# Fitting an antibody to a helical face of a TfoX domain

An exposed helix poses an awkward chemical problem. Its greasy side chains and flat patches lie among charged and polar groups, so a binder has to cover the former without crowding the backbone or stranding the latter away from water. The site on this TfoX N-terminal domain-containing protein from Micrococcus terreus was such a mixture, with parts of two helices bordered by loops.

Target sequence: MTTRADCPDSTGLRPSQAEYLLRTMIAGRTDVAGDVQEKTMFGQRAFMVRGALAVTIGTDGLLVRVDPDRSALLQGRPGAEPARMGQKSMGPSWIRVDTAVLDAEALADWLSEAIDYNDLLTLP

Starting antibody Fv: VH: QVQLVQSGAEVKKPGASVKVSCKASGYTFSSYAYSWVRQAPGQGLEWMGWINQKLRLISYNQKLQGRVTMTTDTSTSTAYMELRSLRSDDTAVYYCARSIGLLDLFFAYWGQGTLVTVSS VL: DIVMTQSPDSLAVSLGERATINCKSSQSFPDTDEYILPLTWYQQKPGQPPKLLIYWLSNRYSGVPDRFSGSGSGTDFTLTISSLQAEDVAVYYCQSSLSPTVTFGQGTKLEIK

The predicted pose of the binder on its target:
Amino acid sequence: MTTRADCPDSTGLRPSQAEYLLRTMIAGRTDVAGDVQEKTMFGQRAFMVRGALAVTIGTDGLLVRVDPDRSALLQGRPGAEPARMGQKSMGPSWIRVDTAVLDAEALADWLSEAIDYNDLLTLP
Amino acid sequence: QVQLVQSGAEVKKPGASVKVSCKASGYTFSSYAYSWVRQAPGQGLEWMGWINQKLRLISYNQKLQGRVTMTTDTSTSTAYMELRSLRSDDTAVYYCARSIGLLDLFFAYWGQGTLVTVSS
Amino acid sequence: DIVMTQSPDSLAVSLGERATINCKSSQSFPDTDEYILPLTWYQQKPGQPPKLLIYWLSNRYSGVPDRFSGSGSGTDFTLTISSLQAEDVAVYYCQSSLSPTVTFGQGTKLEIK
């Protein structure tokens, strides 16, 4: 039986660990916690905030919806790549991140980027 | 060595407030979630809430919302829990606890406990 | 809110024998090899804070003897002590940390028969 929870001294996250942490972080975000709905989309867990997709997590890693004006900067982070649908880019707002290079702090930073952009999309 | 040392026992009257402190040993105090758990005499454990100041995350047990405030002071490596509008059924030992990782919500490190007695 | 119900409330087991403590949740935990099961077990002796035994269903915390094991799926979880020792007399708690809440079972008192 493989260990379900790797020792906390590991720097990388499995997708299931990242999903649990995202759910916990969102519950602790009082600015959005009441406005979140989870859905399954294309075999991935999607976190919707105020009706707009913020992040997804699954075996393909983390998909983050970010401010397109910040995309070039954010793509410089470890494990970040422009997200693709097949060979076609999804555009600058969409970044795929390999969870194997993330720790919990880095995951929280990605979530904050997503929530910041979601605010621009969904608040008056 | 990780240690959590709590403030001493308190005796309070109904309607008062209590603020329990939890001093941590370590330089990365602000990186972790700190939970508060209480245990009434002869009873089980009740989670009160958690705070991770670095990530600006806080979650309270809904049953206590409105009466509990959790804060931290990074300069003294101390977590605080304040419970207001005390009632006799708030008599309990109050524990602070820390996760191993930043938000794992399973608690490897526990303070020694603080007895708070609420009596008229 | 999730409710965690332990059984039995108390249990007497002879030294060297197997002790089994059950924990049942009101909501199903995800049951896939990829999912983290946030189900935890603690030991508490009189006058002491709880001690972590098992985290994420089946992972023994550092220093916990290998006679302790956790298992289960769905709504049904078990702490097993394969060969009871005198120092294992305590109250045992299961804990769920399914977001957004942390919930403890009511506890199971384990005694030497």
């Amino acid at each position: 039986m493989t260990t379900r929870a790797d020792c906390p001294d590991s720097t990388g996250l499995r997708p299931s660990q990242a999903e649990y942490l995202l759910r916990t972080m969102i519950a602790g975000r009082t600015d959005v916690a009441g406005d979140v709905q989870e859905k399954t989309m294309f075999g991935q867990r999607a976190f919707m905030v105020r009706g707009a997709l913020a992040v997804t997590i699954g075996t393909d890693g983390l998909l983050v919806r970010v401010d397109p004006d910040r995309s070039a900067l954010l793509q410089g982070r470890p494990g970040a790549e422009p997200a693709r649908m097949g060979q076609k880019s999804m555009g600058p707002s969409w970044i795929r991140v390999d969870t194997a290079v993330l720790d919990a702090e880095a995951l929280a930073d990605w979530l904050s980027e997503a929530i910041d952009y979601n605010d621009l999309l969904t608040l008056p | 060595q990780v240690q959590l040392v709590q403030s001493g026992a308190e005796v309070k009257k109904p309607g008062a407030s209590v603020k329990v402190s939890c001093k941590a040993s370590g330089y990365t105090f602000s990186s972790y979630a700190y939970s508060w758990v209480r245990q009434a005499p002869g009873q089980g454990l009740e989670w009160m809430g958690w705070i991770n100041q670095k990530l600006r995350l806080i979650s309270y047990n809904q049953k206590l919302q409105g009466r509990v405030t959790m804060t931290t002071d990074t300069s003294t490596s101390t977590a605080y829990m304040e419970l207001r509008s005390l009632r006799s059924d708030d008599t309990a030992v109050y524990y602070c606890a820390r996760s191993i990782g930043l938000l794992d919500l399973f608690f490897a490190y526990w303070g020694q406990g603080t007895l708070v007695t609420v009596s008229s | 809110d999730i409710v965690m119900t332990q059984s039995p409330d108390s249990l007497a087991v002879s030294l060297g024998e197997r002790a089994t403590i059950n924990c049942k949740s009101s909501q199903s935990f995800p049951d896939t090899d990829e999912y983290i099961l946030p189900l935890t077990w603690y030991q508490q002796k009189p006058g002491q804070p709880p001690k972590l035994l098992i985290y994420w269903l089946s992972n023994r915390y550092s220093g916990v003897p290998d006679r302790f094991s956790g298992s289960g799926s769905g709504t049904d979880f078990t702490l097993t002590i394969s060969s009871l020792q005198a120092e294992d007399v305590a109250v045992y708690y299961c804990q769920s940390s399914l977001s957004p809440t942390v919930t403890f079972g009511q506890g199971t008192k384990l005694e030497i028969k």

All structures and binding changes described here came from computer prediction, with nothing measured. Numbering runs sequentially along each chain and follows no antibody scheme. H: and L: mark the heavy and light chains, and residues without a prefix belong to the target. Each variant was built on the template, the best design up to that point, and compared with it.

## The light-chain loops along the helix

With L:S99Y adopted, the target was predicted to be held far more weakly. The serine, in CDR-L3, had rested against R23 and hydrogen-bonded to its backbone. The tyrosine variant had no reliable pose, so its contacts could not be read. A ring was plausibly too bulky for a position so close to the helix backbone.

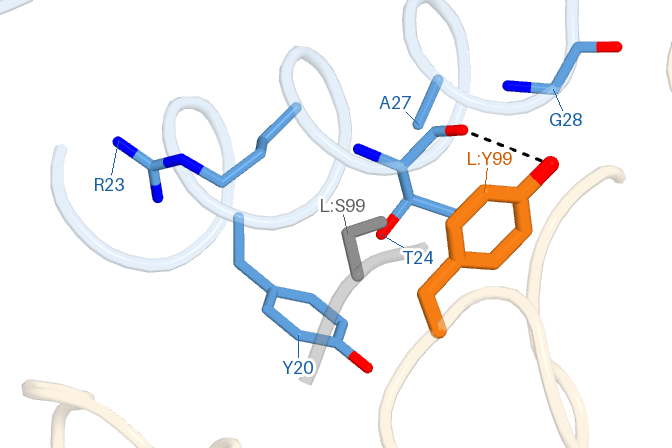
The L:S99Y swap near Y20, R23 and T24, with the old side chain in gray, the new one in orange and target residues in blue. These views use one predicted model apiece and draw its polar contacts as dashes; only those that persist from model to model count as bonds in the text.

The change was L:I36P, and the modelled hold on the target became looser. This CDR-L1 isoleucine had lain against S16 and Q17, and the model could not place the variant with confidence. Proline shortens the side chain's reach and constrains the backbone, and either might have disturbed the fit.

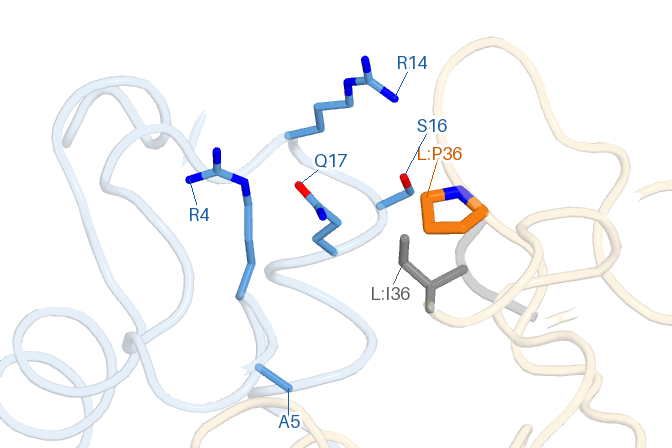
The L:I36P swap beside R14, S16 and Q17.

When L:P38A modified the binder, its predicted affinity fell steeply. The CDR-L1 proline had packed against Y20, a favorable type of pairing in which the proline ring lies against an aromatic one. No dependable complex emerged with alanine, which offers less surface and leaves the loop freer to move.

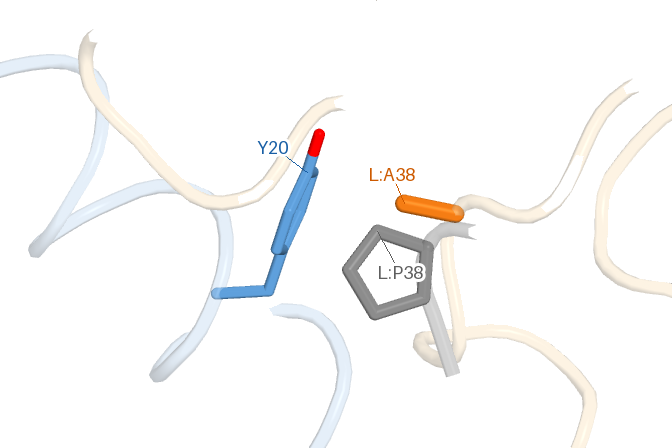
The L:P38A swap beside Y20.

## Heavy- and light-chain contacts around the site

Once H:L103F was made, computed recognition of the target deteriorated sharply. The leucine, in CDR-H3, had sat against T24 and M25. Phenylalanine kept the hydrophobic character, yet the variant's placement was uncertain, suggesting that a broad, rigid ring did not fit the space.

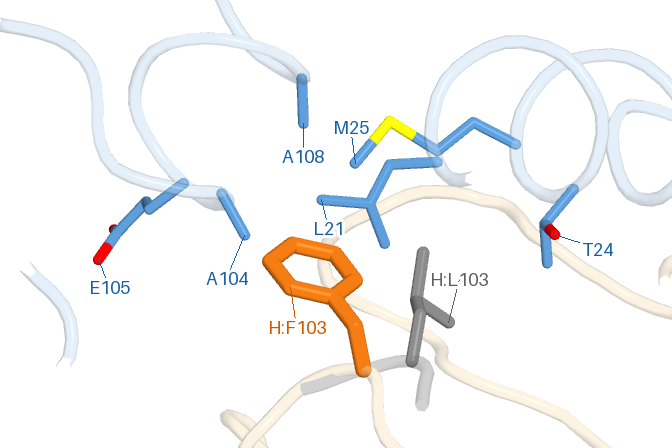
The H:L103F swap among L21, T24, M25 and A104.

With H:W50I + L:Y35W, the target was expected to be held much more weakly. H:W50 in CDR-H2 had covered T24 and G28, while L:Y35 in CDR-L1 had made a backbone hydrogen bond to R4. A flat indole suits the exposed patch that a glycine leaves, and isoleucine might have covered it poorly. With paired swaps and no trustworthy pose, however, neither could be singled out.

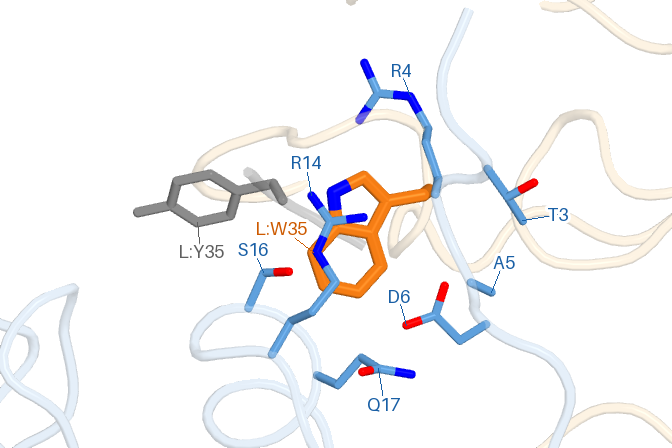
The L:Y35W swap near R4, A5 and R14, with the variant laid onto the template's pose.

For L:P38L, the predicted effect was a far looser hold. Leucine offered Y20 more hydrocarbon than proline had, but the binding geometry was left unresolved. Since smaller and larger replacements both fared badly, proline's shape or its restraint of the loop probably mattered more than greasiness.

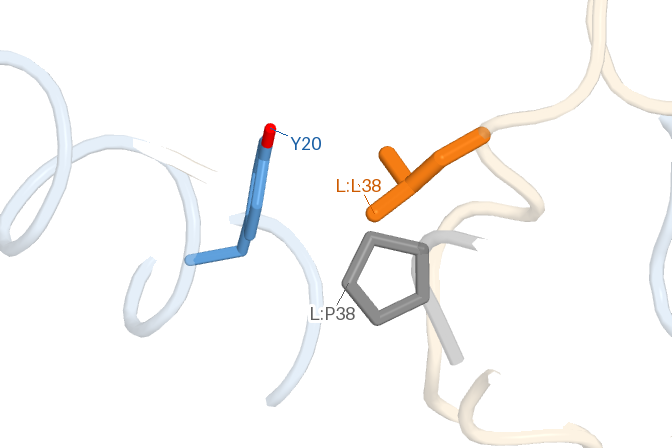
The L:P38L swap beside Y20.

Through L:P100M, the binder's modelled affinity dropped steeply. This CDR-L3 proline had only grazed A27, and the methionine variant found no convincing pose. So faint a contact hardly explained the loss, though a long side chain may have had nowhere to go.

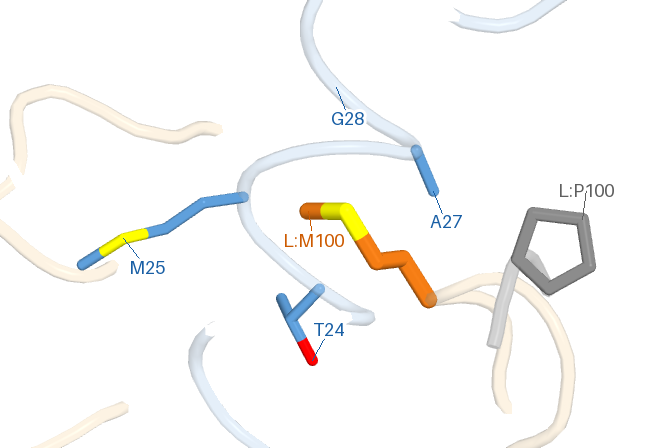
The L:P100M swap near T24, A27 and G28.

When H:L103F + L:Y55L was made, predicted recognition deteriorated greatly. The swaps replaced the leucine against T24 and M25 and a framework tyrosine against A5, and no reliable arrangement resulted. H:L103F had already been very costly alone, so this variant revealed little about L:Y55.

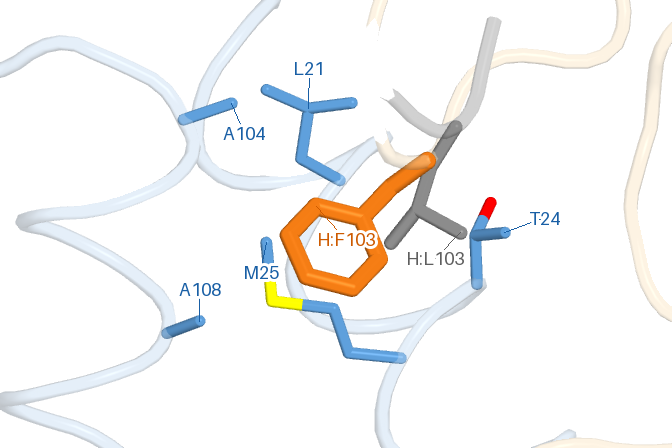
The H:L103F swap of the paired variant among L21, T24, M25 and A108.

With L:Y55F + L:P100I adopted, the computed hold was far weaker. The first swap removed only a hydroxyl from the ring touching A5, while the second put a branched side chain at the position near A27. Crowding there would have matched the methionine result, but an uncertain pose and paired swaps left the cause open. The starting design remained the template.

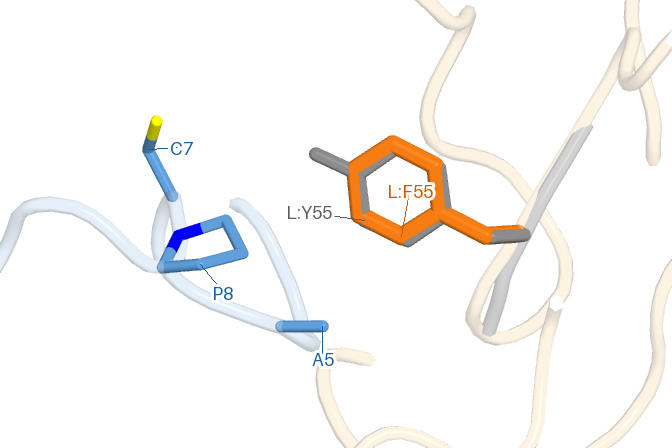
The L:Y55F swap near A5, C7 and P8, with the variant laid onto the template's pose.

The change was H:L102P, and the expected hold loosened. This CDR-H3 leucine had packed against A104 on the second helix, and the variant could not be positioned reliably. Proline may have fallen short of that small hydrophobic surface or bent the loop unfavorably.

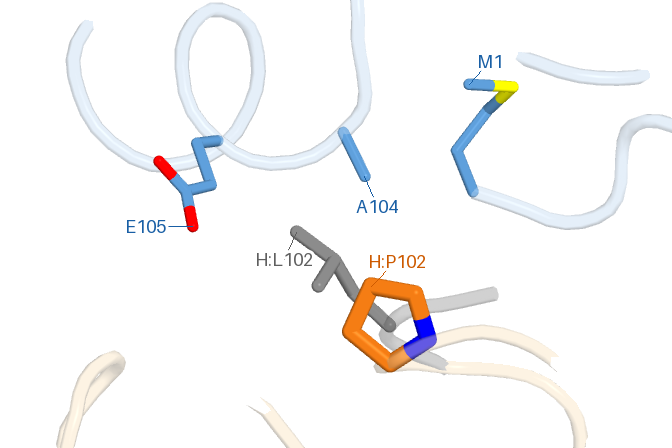
The H:L102P swap near A104 and E105.

## CDR-H2, CDR-H3 and the light-chain rim

Through H:L55Y + L:D31Y, predicted affinity rose. In CDR-H2, the new tyrosine kept leucine's contact with A108 and added a hydrogen bond to E105. In CDR-L1, the aspartate had made no consistent contact, whereas its replacement lay against E19, Y20 and R23 and hydrogen-bonded to R23. Tyrosine suits such mixed surfaces because its ring covers the carbon portions of side chains while its hydroxyl meets their polar ends.

The pose also shifted. H:L103 reached A104, H:F106 met Y20 and H:L105 formed a backbone hydrogen bond to Y20. Meanwhile H:W50 left G28, L:I36 left Q17 and L:S97 lost a hydrogen bond to Y20. Neither swap was tested alone, so the gain belonged to the pair, and both entered the template.

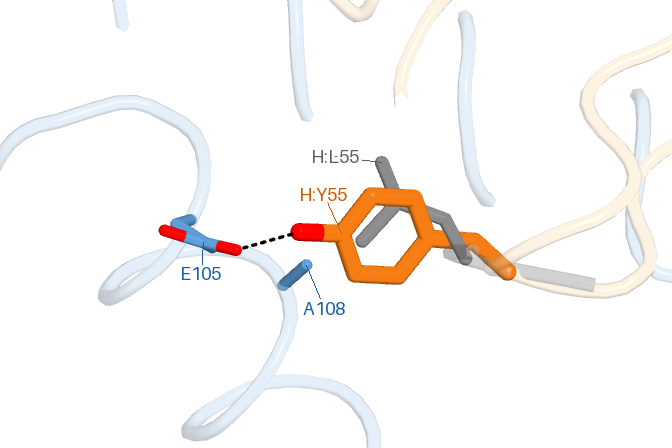
The H:L55Y swap beside E105 and A108.

Once H:L103V was made, modelled recognition improved. Leucine had been touching M25 and A104, and the shorter valine packed against L21 and M25. Elsewhere in CDR-H3, H:I100 and H:D104 met P8, and H:L102 gained a backbone hydrogen bond to D9. Together with the phenylalanine result on the starting design, this suggested a tight hydrophobic space where a compact side chain let the loop settle. The valine was carried forward.

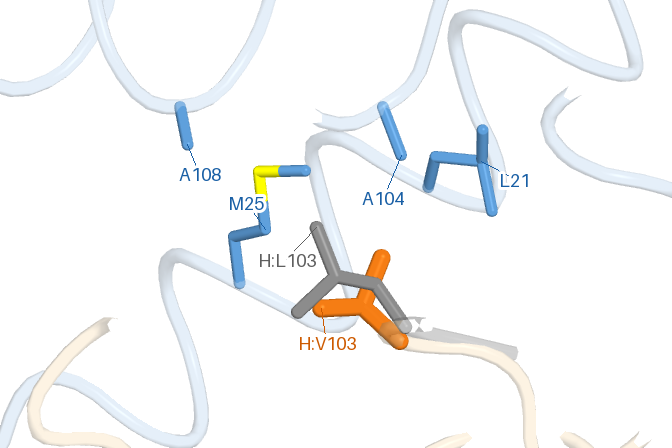
The H:L103V swap among L21, M25, A104 and A108.

With H:L57F adopted, the target was predicted to be held about equally tightly. Both leucine and phenylalanine at this CDR-H2 position rested on M25, G28 and R29. The ring apparently fitted without adding anything useful, and the template kept its leucine.

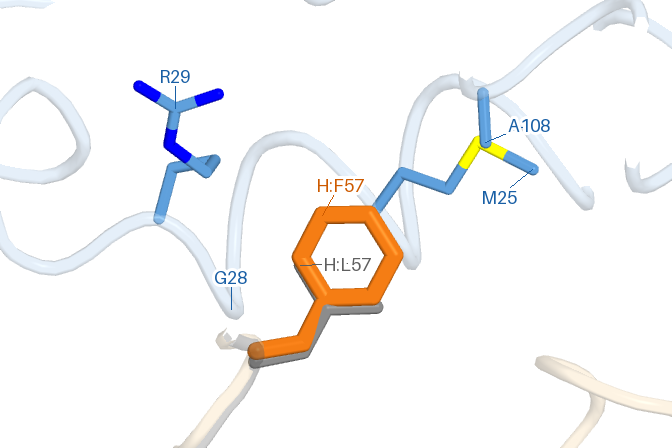
The H:L57F swap beside M25, G28 and R29.

For H:G101R + L:S99L, the computed effect was a looser hold. The CDR-H3 glycine had brushed P8 and D9, and arginine merely brushed D9 and L13, forming no salt bridge. At L:99, leucine extended serine's contact with T24 to include A27.

Although H:I58 gained T30 and H:L102 gained A104, the backbone hydrogen bonds from H:L102 to D9 and H:L105 to Y20 disappeared, as did the packing of H:D104 on P8. H:R56 also came near the similarly positive R29. Lost bonds and repulsion may have outweighed the extra packing, but the cost could not be assigned to either swap.

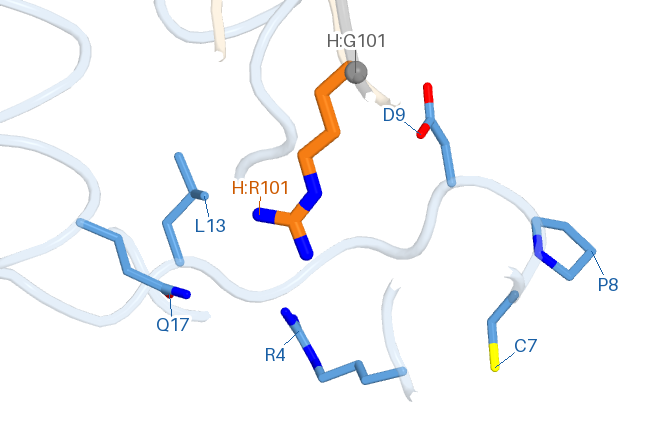
The H:G101R swap near P8, D9 and L13.

When H:L57Y modified the binder, expected affinity fell. Tyrosine touched M25, G28 and R29 just as leucine had, so the contacts did not explain the decline. Because phenylalanine had been tolerated, the hydroxyl was the likely liability, perhaps losing water without finding a partner.

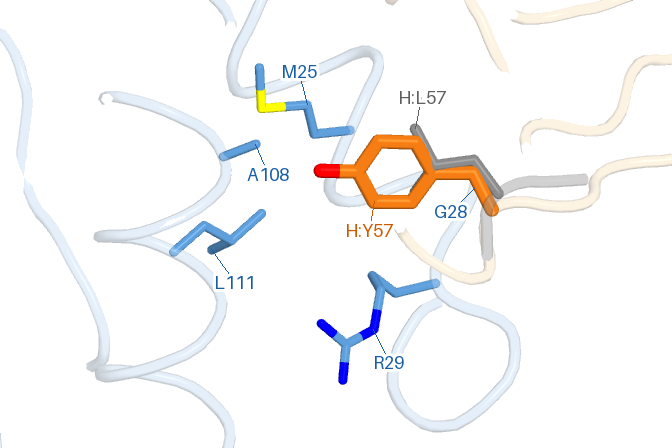
The H:L57Y swap near M25, G28, R29 and A108.

## The CDR3 loops of both chains

Once L:P100G was made, predicted recognition improved. Proline had scarcely touched A27, and glycine only skimmed T24 and A27, so the main contact changes lay elsewhere. H:W50 regained G28, H:L102 packed against A104, and the H:Y55 hydrogen bond to E105, which had lapsed, returned. The contacts of H:I100 and H:D104 with P8 and of H:L102 with D9 were lost.

Removing the side chain may have given the binder room or flexibility to seat against the helices, consistent with the poor showing of both variants carrying larger residues here. The glycine joined the template.

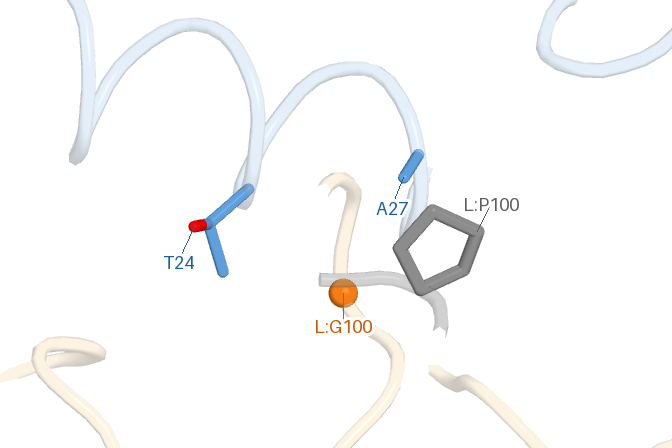
The L:P100G swap beside T24 and A27.

With H:I100G adopted, the modelled hold stayed about the same. This CDR-H3 isoleucine had only grazed D6, and glycine grazed R4 and A5. The pose shifted, bringing H:L102 onto M25 and L:D33 onto S16. H:Y55 traded its hydrogen bond to E105 for packing, while the salt bridge from H:K54 to E105 and a backbone hydrogen bond from H:D104 to Y20 vanished. Gains and losses seemingly balanced, and the template was unchanged.

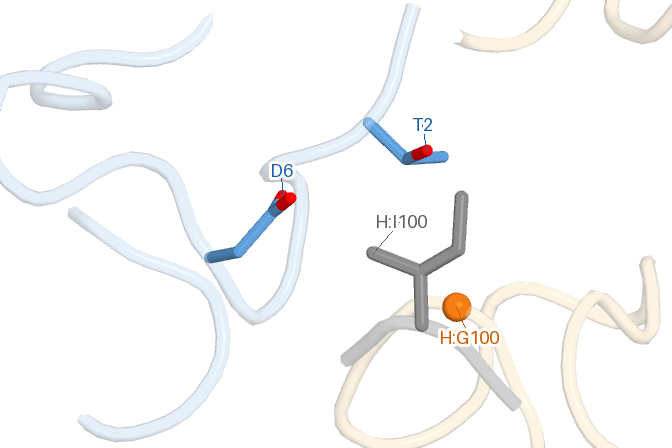
The H:I100G swap near T2 and D6.

## What this surface asks of a binder

The best design combined H:L55Y, H:L103V, L:D31Y and L:P100G. It was predicted to bind far better than the starting antibody, with a confidently modelled interface.

Final sequence: VH: QVQLVQSGAEVKKPGASVKVSCKASGYTFSSYAYSWVRQAPGQGLEWMGWINQKYRLISYNQKLQGRVTMTTDTSTSTAYMELRSLRSDDTAVYYCARSIGLVDLFFAYWGQGTLVTVSS VL: DIVMTQSPDSLAVSLGERATINCKSSQSFPYTDEYILPLTWYQQKPGQPPKLLIYWLSNRYSGVPDRFSGSGSGTDFTLTISSLQAEDVAVYYCQSSLSGTVTFGQGTKLEIK

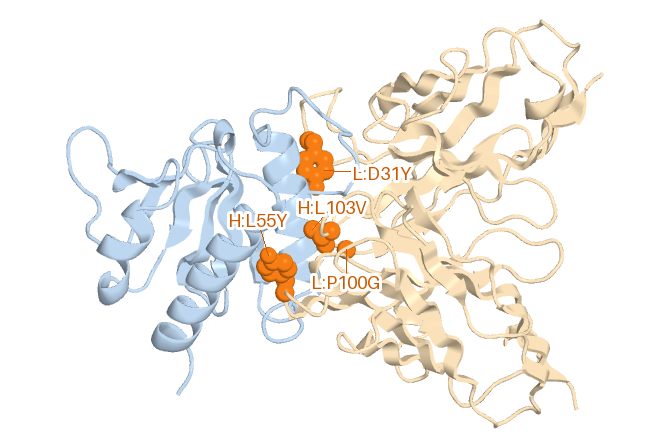
The whole final complex, with the target in pale blue, the binder in pale orange and side chains that differ from the start as orange spheres.

The predictions favored an interface centered on the helix bearing Y20, T24 and M25. Y20 was surrounded by L:P38, L:Y31, L:W56 and H:F106, with hydrogen bonds from L:S97 and the H:D104 backbone. Nonpolar side chains covered the rest: H:W50 and H:L105 at T24, a compact H:V103 at M25, and leucine or phenylalanine at H:57. Beyond them, H:I58 bonded backbone to backbone with G28, while L:I36 covered S16 and Q17 at the other end.

At the charged edges, the predictions favored tyrosines at L:31 and H:55, tested only together, each combining packing with a hydrogen bond. H:K54 paired with E105 and H:L102 covered A104. Contacts with P8 and D9 appeared dispensable.

The choices to avoid, on these predictions, were bulky residues at L:99 and L:100, phenylalanine at H:103, tyrosine at H:57, proline at L:36 or H:102, and replacement of L:P38. Overall, they favored small side chains where the CDR3 loops pressed against the helix, and rings with polar tips where a charged partner lay within reach.